# Side-chain swaps in a minibinder against an HTH hxlR-type protein

The binder covered a largely helical surface of an HTH hxlR-type domain-containing protein from Lactobacillaceae, where a methionine lay among charged and polar side chains.

Target sequence: MDKINLKEFRSIDMDPFNGAMALISGKWKMNLLFCLSEMDTMRYGELRKTLGGITPHVLSVKLKELEQNELIIRHEYPQVPPKVEYTLTDKGRTLIPILRSICDWGKQYCMTHQERDTN

Starting minibinder, 80 residues: SPDDDDPDTEENRVIIGSALARASTIEKLAEDLKRPRYRAEVLRRVAEVLIAYRGGATAATLHRLSREVLPVYHELRAAD

Structure prediction before any mutation:
Amino acid sequence: MDKINLKEFRSIDMDPFNGAMALISGKWKMNLLFCLSEMDTMRYGELRKTLGGITPHVLSVKLKELEQNELIIRHEYPQVPPKVEYTLTDKGRTLIPILRSICDWGKQYCMTHQERDTN
Amino acid sequence: SPDDDDPDTEENRVIIGSALARASTIEKLAEDLKRPRYRAEVLRRVAEVLIAYRGGATAATLHRLSREVLPVYHELRAAD
Repeated sequence: MDKINLKEFRSIDMDPFNGAMALISGKWKMNLLFCLSEMDTMRYGELRKTLGGITPHVLSVKLKELEQNELIIRHEYPQVPPKVEYTLTDKGRTLIPILRSICDWGKQYCMTHQERDTN
Repeated sequence: SPDDDDPDTEENRVIIGSALARASTIEKLAEDLKRPRYRAEVLRRVAEVLIAYRGGATAATLHRLSREVLPVYHELRAAD
């Protein structure tokens, strides 16, 4: 049996993982990204209605965080009344399959108490 | 291939789920369209997606049908 080289297995770089989790952690961010992936573009009011239960302040904060992390684009159109729309960036769109995999894993291993409460 | 039509493959489950979520979101948002004709047209197209799903349409068909509703919704919303 060849010697096991423990140096090859000693350091696991968690920085990329921690960075990715910081982009999506917290309530609402994944829901916002999924909404935009499904609808291509959405106005502020449409996002608020679709999510339900989110306050205007929290929605604004989450949208700003996603924009700052370059996951979404805010489009402001000079018209009356003013129109603001949101779309995914290419970076944001690449996260969608990853987030779906996390959701699928959660459905398999995490959803014993909450399943099917809705009508 | 049979795998392409199998609704239980992982890829097809994702496609079908996305199509149904898209249709459901449009249905919810259509409630806010002010003009009854616009609301009725959007809801008719949403219903076609749901009927196709219930009838066993392929993932590719559901993707196409649900994607085709998007420009209709966006156009009518803009004109509303």

On the target, this surface included E38 and M39, the loop from D40 to R43, and the helical residues E46, K49, T50, R100 and D104. The binder met it with helices 1 and 3. All structures and effects on binding were computed, not measured. Each round altered the parent, meaning the best design up to that point.

## 1. Positions 22 and 28

With R to N at position 22 and K to E at position 28, the binder was predicted to hold the target far more loosely. In the parent, these helix 1 residues hydrogen-bonded to the target's backbone, R22 at E38 and K28 at K49 and T50. Long, positive side chains suit backbone carbonyls, but the variant could not be placed reliably, and neither swap could be blamed alone.

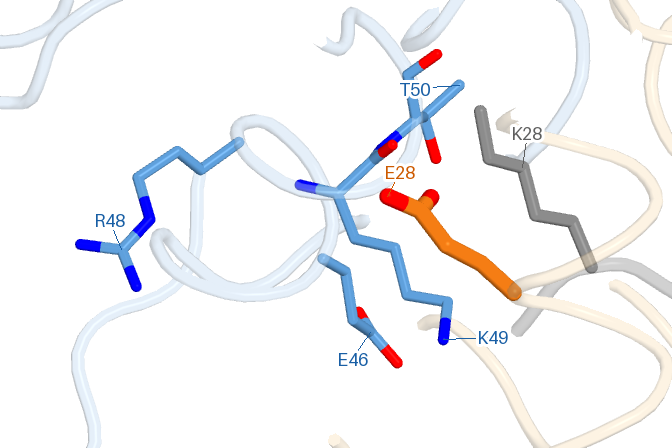
K to E at position 28, overlaid on the parent's pose, with the old side chain gray, the new one orange and target E46, R48, K49 and T50 blue. Only one of the repeated predictions is pictured each time, with dashes for its possible hydrogen bonds; the text follows the consensus of the predictions, so the two can differ.

## 2. Positions 21 and 22

Swapping A to K at position 21 and R to A at position 22 yielded a much looser predicted binder. Binder A21 had only grazed target E38, while R22 had bonded to its backbone. No dependable complex emerged. Loss of the arginine, shared with round 1, was a plausible cause, though the bulky new lysine may also have interfered.

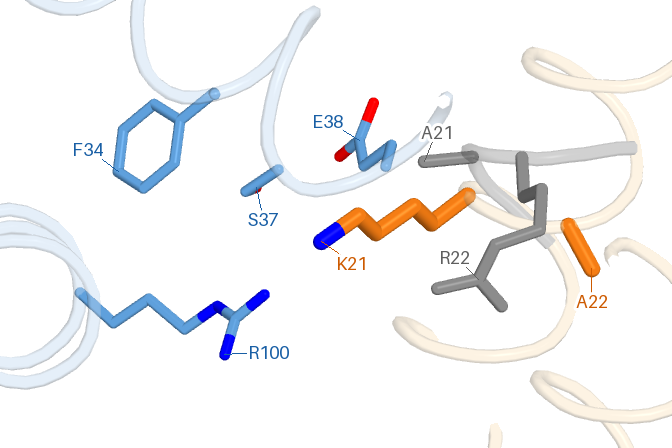
A to K at position 21 and R to A at position 22, overlaid on the parent's pose near target F34, S37, E38 and R100.

## 3. Position 29

L to S at position 29 greatly weakened predicted binding. The helix 1 leucine had rested against target E46 and K49, whose charged tips sit on hydrocarbon stems. Small, polar serine probably could not cover those stems, and the binder's placement became uncertain.

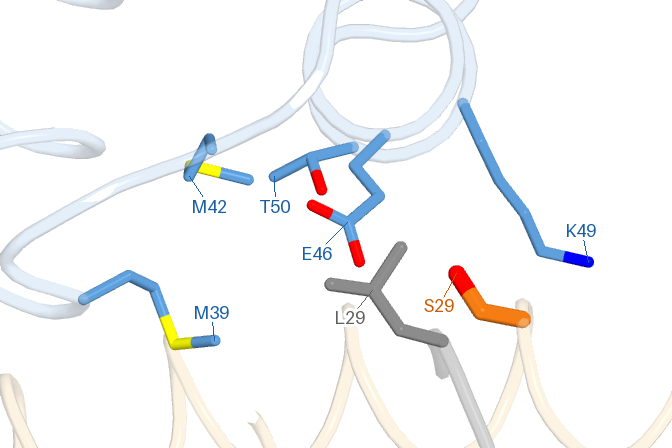
L to S at position 29, overlaid on the parent's pose among target M39, M42, E46, K49 and T50.

## 4. Position 32

With D to Q at position 32, the binder was expected to bind far more loosely. The helix 1 aspartate had lain against target K49 and formed a salt bridge with it. Glutamine is polar but neutral, so the lack of a well-defined complex suggested that the charge mattered, although the added length could have contributed.

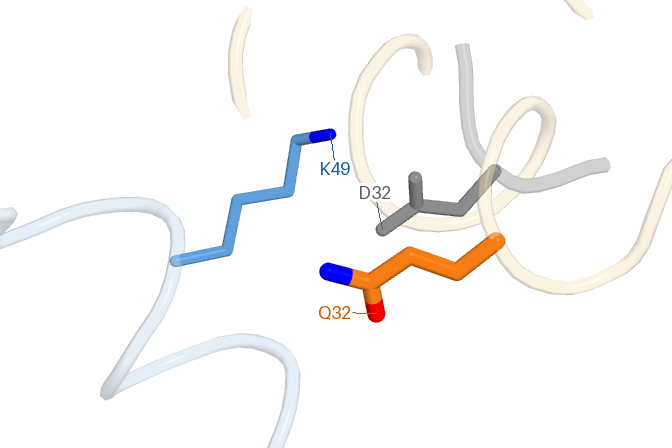
D to Q at position 32, overlaid on the parent's pose beside target K49.

## 5. Position 18

S to A at position 18 yielded a binder about equal to the parent in predicted strength. The serine's hydrogen bond from helix 1 to target R100 gave way to a glancing contact. Binder V14 also lost its packing with R100, as did K28 with target T50. These interactions appeared dispensable, but the swap offered no clear gain and was not kept.

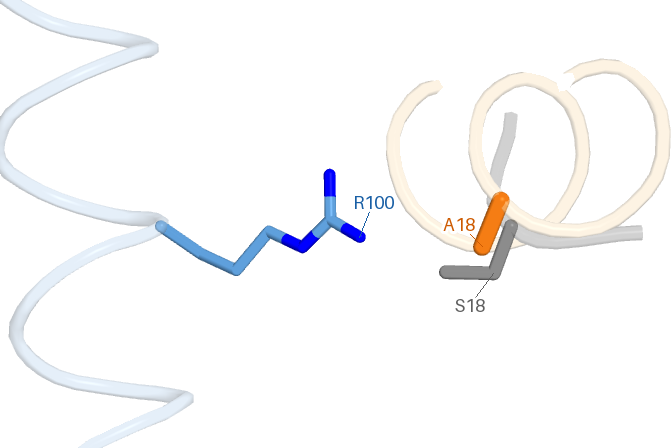
S to A at position 18, beside target R100.

## 6. Position 77

R to V at position 77 sharply weakened modelled binding, leaving no credible arrangement of the two chains. The helix 3 arginine had leaned on target R43 and E46 and formed a salt bridge with E46. Those contacts, presumably beyond valine's reach, seemed to outweigh any repulsion from the similarly charged R43.

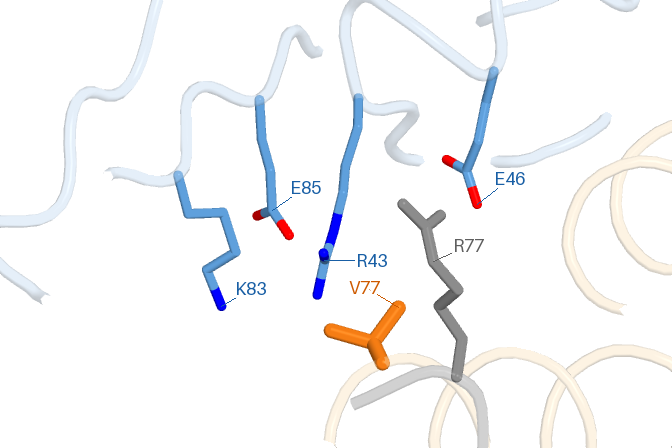
R to V at position 77, overlaid on the parent's pose near target R43, E46, K83 and E85.

## 7. Positions 29 and 73

With L to N at position 29 and Y to H at position 73, predicted binding was far looser. Binder L29 had covered target E46 and K49, while Y73 on helix 3 had contacted M39 and hydrogen-bonded to E46. The variant had no reliable placement. After round 3, losing the leucine seemed explanation enough, so the histidine's own effect remained unknown.

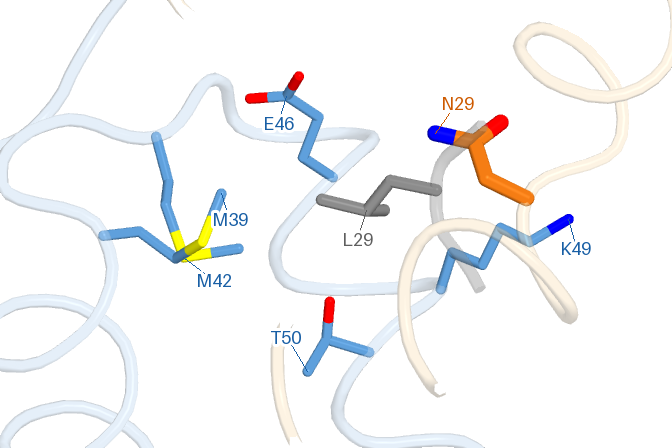
L to N at position 29, overlaid on the parent's pose among target M39, M42, E46, K49 and T50.

## 8. Positions 32 and 67

Swapping D to F at position 32 and R to L at position 67 yielded a much looser computed binder. Binder D32 had paired with target K49, and R67 on helix 3 with target D40. Hydrophobic replacements cannot form those salt bridges, which may explain why the complex was poorly defined. The separate cost of losing R67 was not resolved.

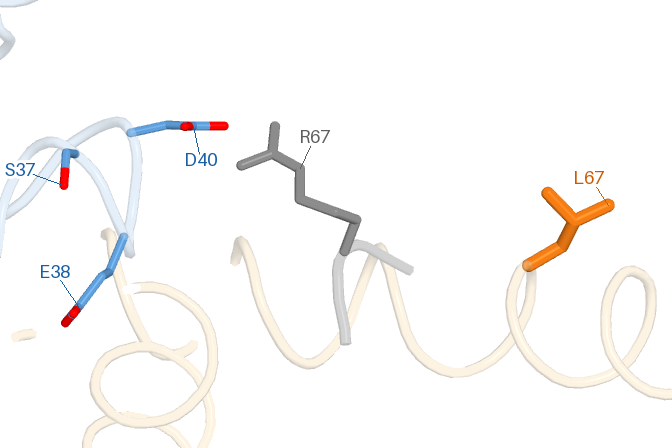
R to L at position 67, overlaid on the parent's pose near target S37, E38 and D40.

## 9. Positions 21 and 35

A to S at position 21, together with R to A at position 35, greatly weakened predicted binding. Binder A21 had scarcely reached target E38, and R35, in a binder loop, had made no lasting target contact. The contacts did not explain why this variant lacked a convincing bound structure.

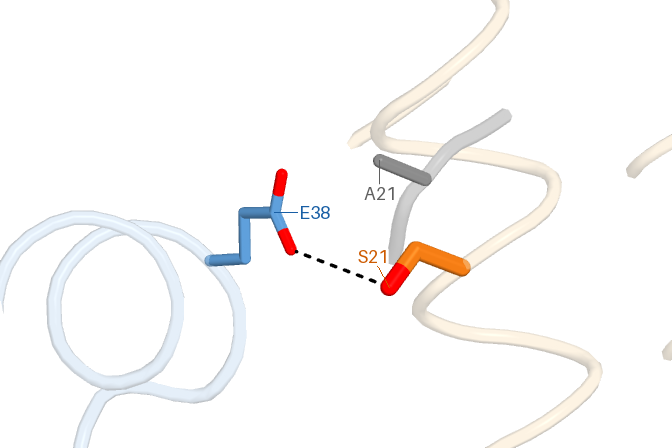
A to S at position 21, beside target E38.

## 10. Position 14

With V to R at position 14, the binder was predicted to bind much like the parent. The helix 1 valine had sat against target R100, whereas arginine hydrogen-bonded to S101 and formed a salt bridge with D104. The cost of desolvating and ordering a flexible side chain may have offset these polar contacts. The parent kept its valine.

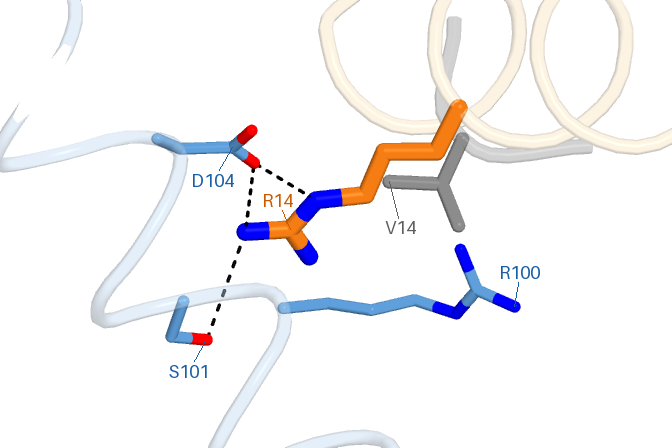
V to R at position 14, near target R100, S101 and D104.

## 11. Positions 26 and 67

Swapping I to K at position 26 and R to V at position 67 yielded a far looser modelled binder. Binder I26 on helix 1 had nestled against target M39, and R67 had paired with D40. No trustworthy complex was obtained. A charge beside the hydrophobic methionine, the missing salt bridge, or both could have been responsible.

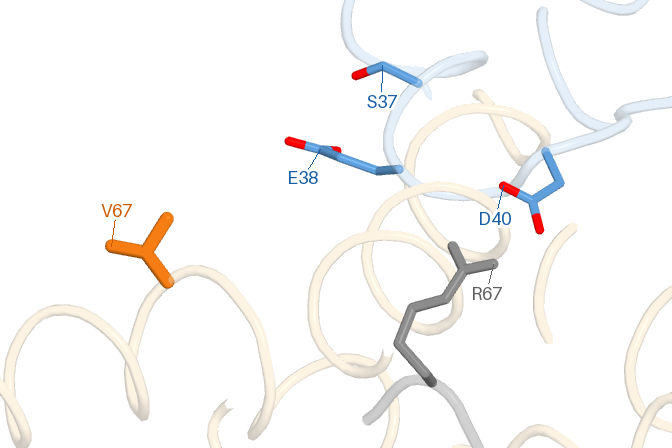
R to V at position 67, overlaid on the parent's pose near target S37, E38 and D40.

## 12. Position 78

A to D at position 78 greatly improved predicted binding. The helix 3 alanine had only brushed target R43, whereas aspartate formed a salt bridge with it. That pairing apparently outweighed the like charge of nearby target E85, and it may also have eased the repulsion between R43 and binder R77. This variant replaced the starting design as the parent.

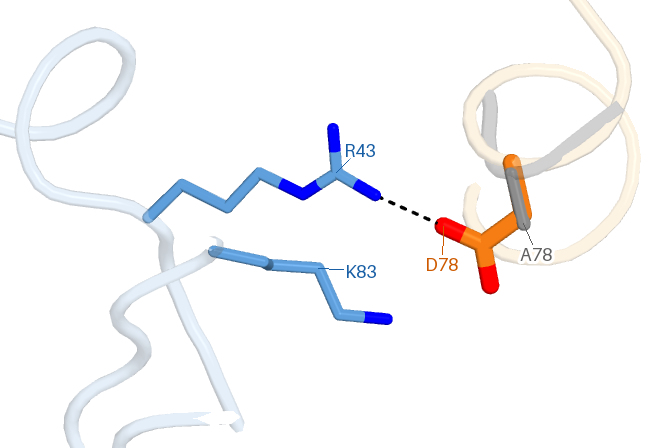
A to D at position 78, near target R43 and K83.

## 13. Position 18

With S to D at position 18, the binder was expected to bind far more loosely than the new parent. There the serine had lightly touched target E38 and R100, while the variant could not be positioned with confidence. Since alanine had been tolerated, the likelier problem was the added carboxylate, perhaps repelled by E38, rather than the lost hydroxyl.

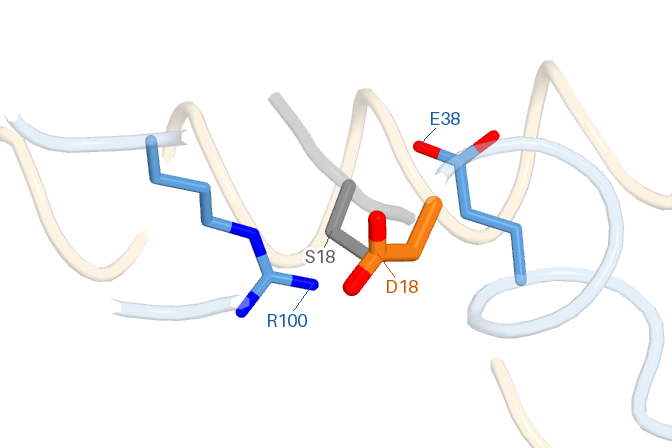
S to D at position 18, overlaid on the parent's pose near target E38 and R100.

## 14. Position 74

H to T at position 74 yielded a much looser predicted binder. The helix 3 histidine had lain against target T41 and hydrogen-bonded to its backbone. Threonine made no persistent contact, probably being too short to reach that loop, and the neighbouring binder Y73 lost its packing with target M39.

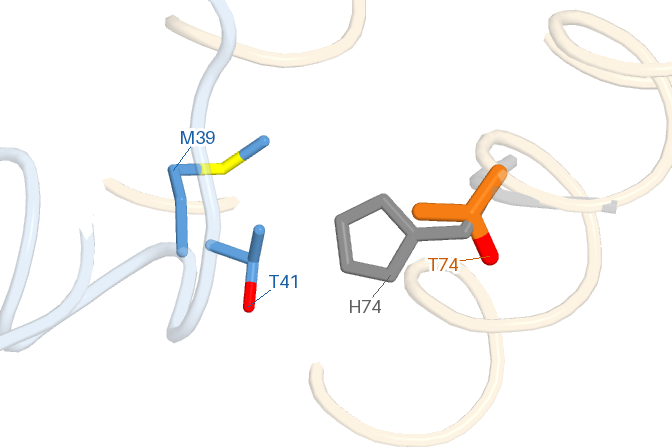
H to T at position 74, near target M39 and T41.

## 15. Position 22

R to P at position 22 severely weakened computed binding and left the binder's position unresolved. The arginine had pressed against target E38 and bonded to its backbone. Proline cannot donate that hydrogen bond and also tends to distort helices, so damage to helix 1 may have compounded the lost contact.

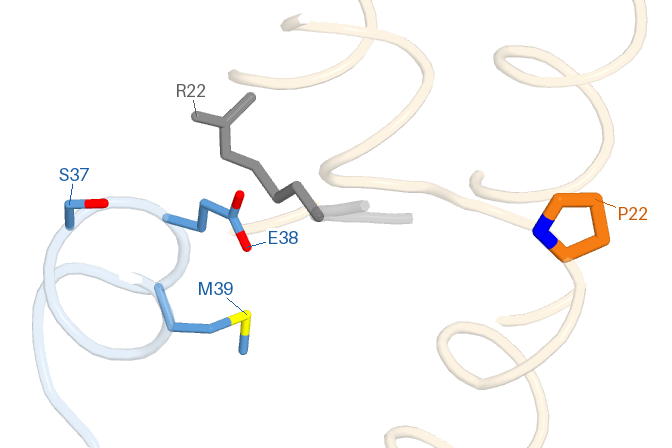
R to P at position 22, overlaid on the parent's pose near target S37, E38 and M39.

## 16. Positions 25 and 51

With T to I at position 25 and I to D at position 51, the binder was predicted to bind more tightly. On helix 1, isoleucine kept the threonine's contacts with target M39 and T50 and also reached E38. Position 51, on helix 2, made no sustained target contact before or after. Fuller hydrophobic packing was a plausible explanation, but neither swap was tested alone. Both passed into the new parent.

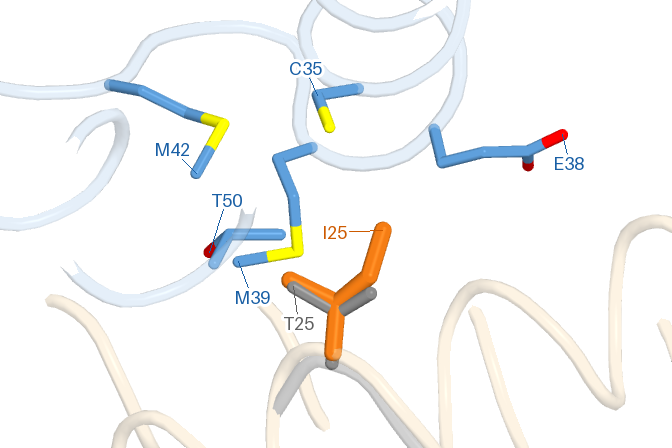
T to I at position 25, among target C35, E38, M39, M42 and T50.

## 17. Position 10

E to P at position 10 yielded predicted binding roughly equivalent to the parent's. The glutamate had sat near the like-charged target D104, while proline made no stable contact. That repulsion was probably minor, and proline is often accommodated near the start of a helix, as it was here in helix 1. The swap was not kept.

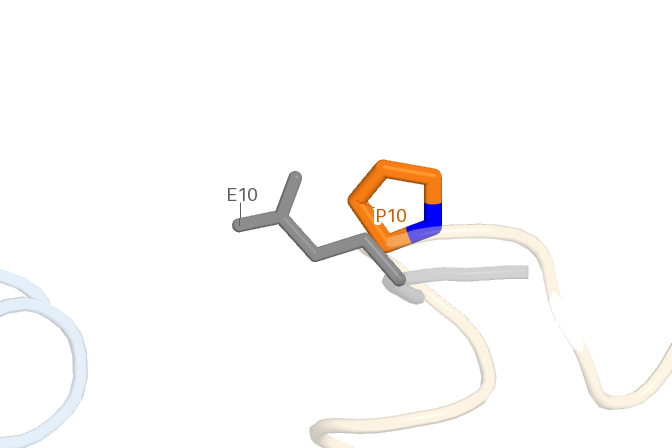
E to P at position 10, with no target residue close enough to be drawn.

## The best design and what the predictions favored

The best design came from round 16 and was predicted to bind far better than the start. It carried T to I at position 25, I to D at position 51 and A to D at position 78.

Final sequence: SPDDDDPDTEENRVIIGSALARASIIEKLAEDLKRPRYRAEVLRRVAEVLDAYRGGATAATLHRLSREVLPVYHELRDAD

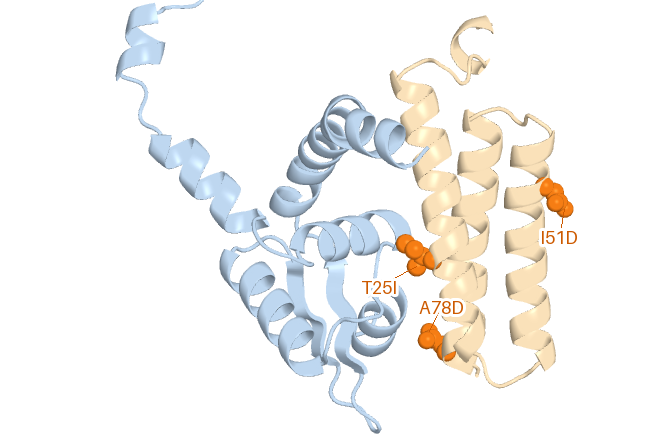
The whole final complex, with the target pale blue, the binder pale orange and the side chains that differ from the start as orange spheres.

The predictions favored a hydrophobic centre bordered by matched charges. Binder I25, I26, L70 and Y73 surrounded target M39, while L29 covered E46 and K49. Around them, acidic E31 and D32 paired with target K49, and D78 with R43. Binder R22 engaged target E38, R67 met D40, R77 reached E46 and E85, and K28 bonded to the backbone of T50.

Single swaps gave the clearest support to leucine at position 29, aspartate at 32 and 78, arginine at 77 and histidine at 74, although that histidine was not among the final model's contacts. Support for R22, I25, I26, K28, R67 and Y73 was less direct, resting on paired swaps or on proline. Positions 10 and 14 tolerated the replacements tried, and position 18 accepted a small, neutral side chain.

The predictions disfavored small polar residues at position 29, loss of the salt bridges at 32 or 77, threonine at 74, an acid at 18 and proline in the middle of helix 1.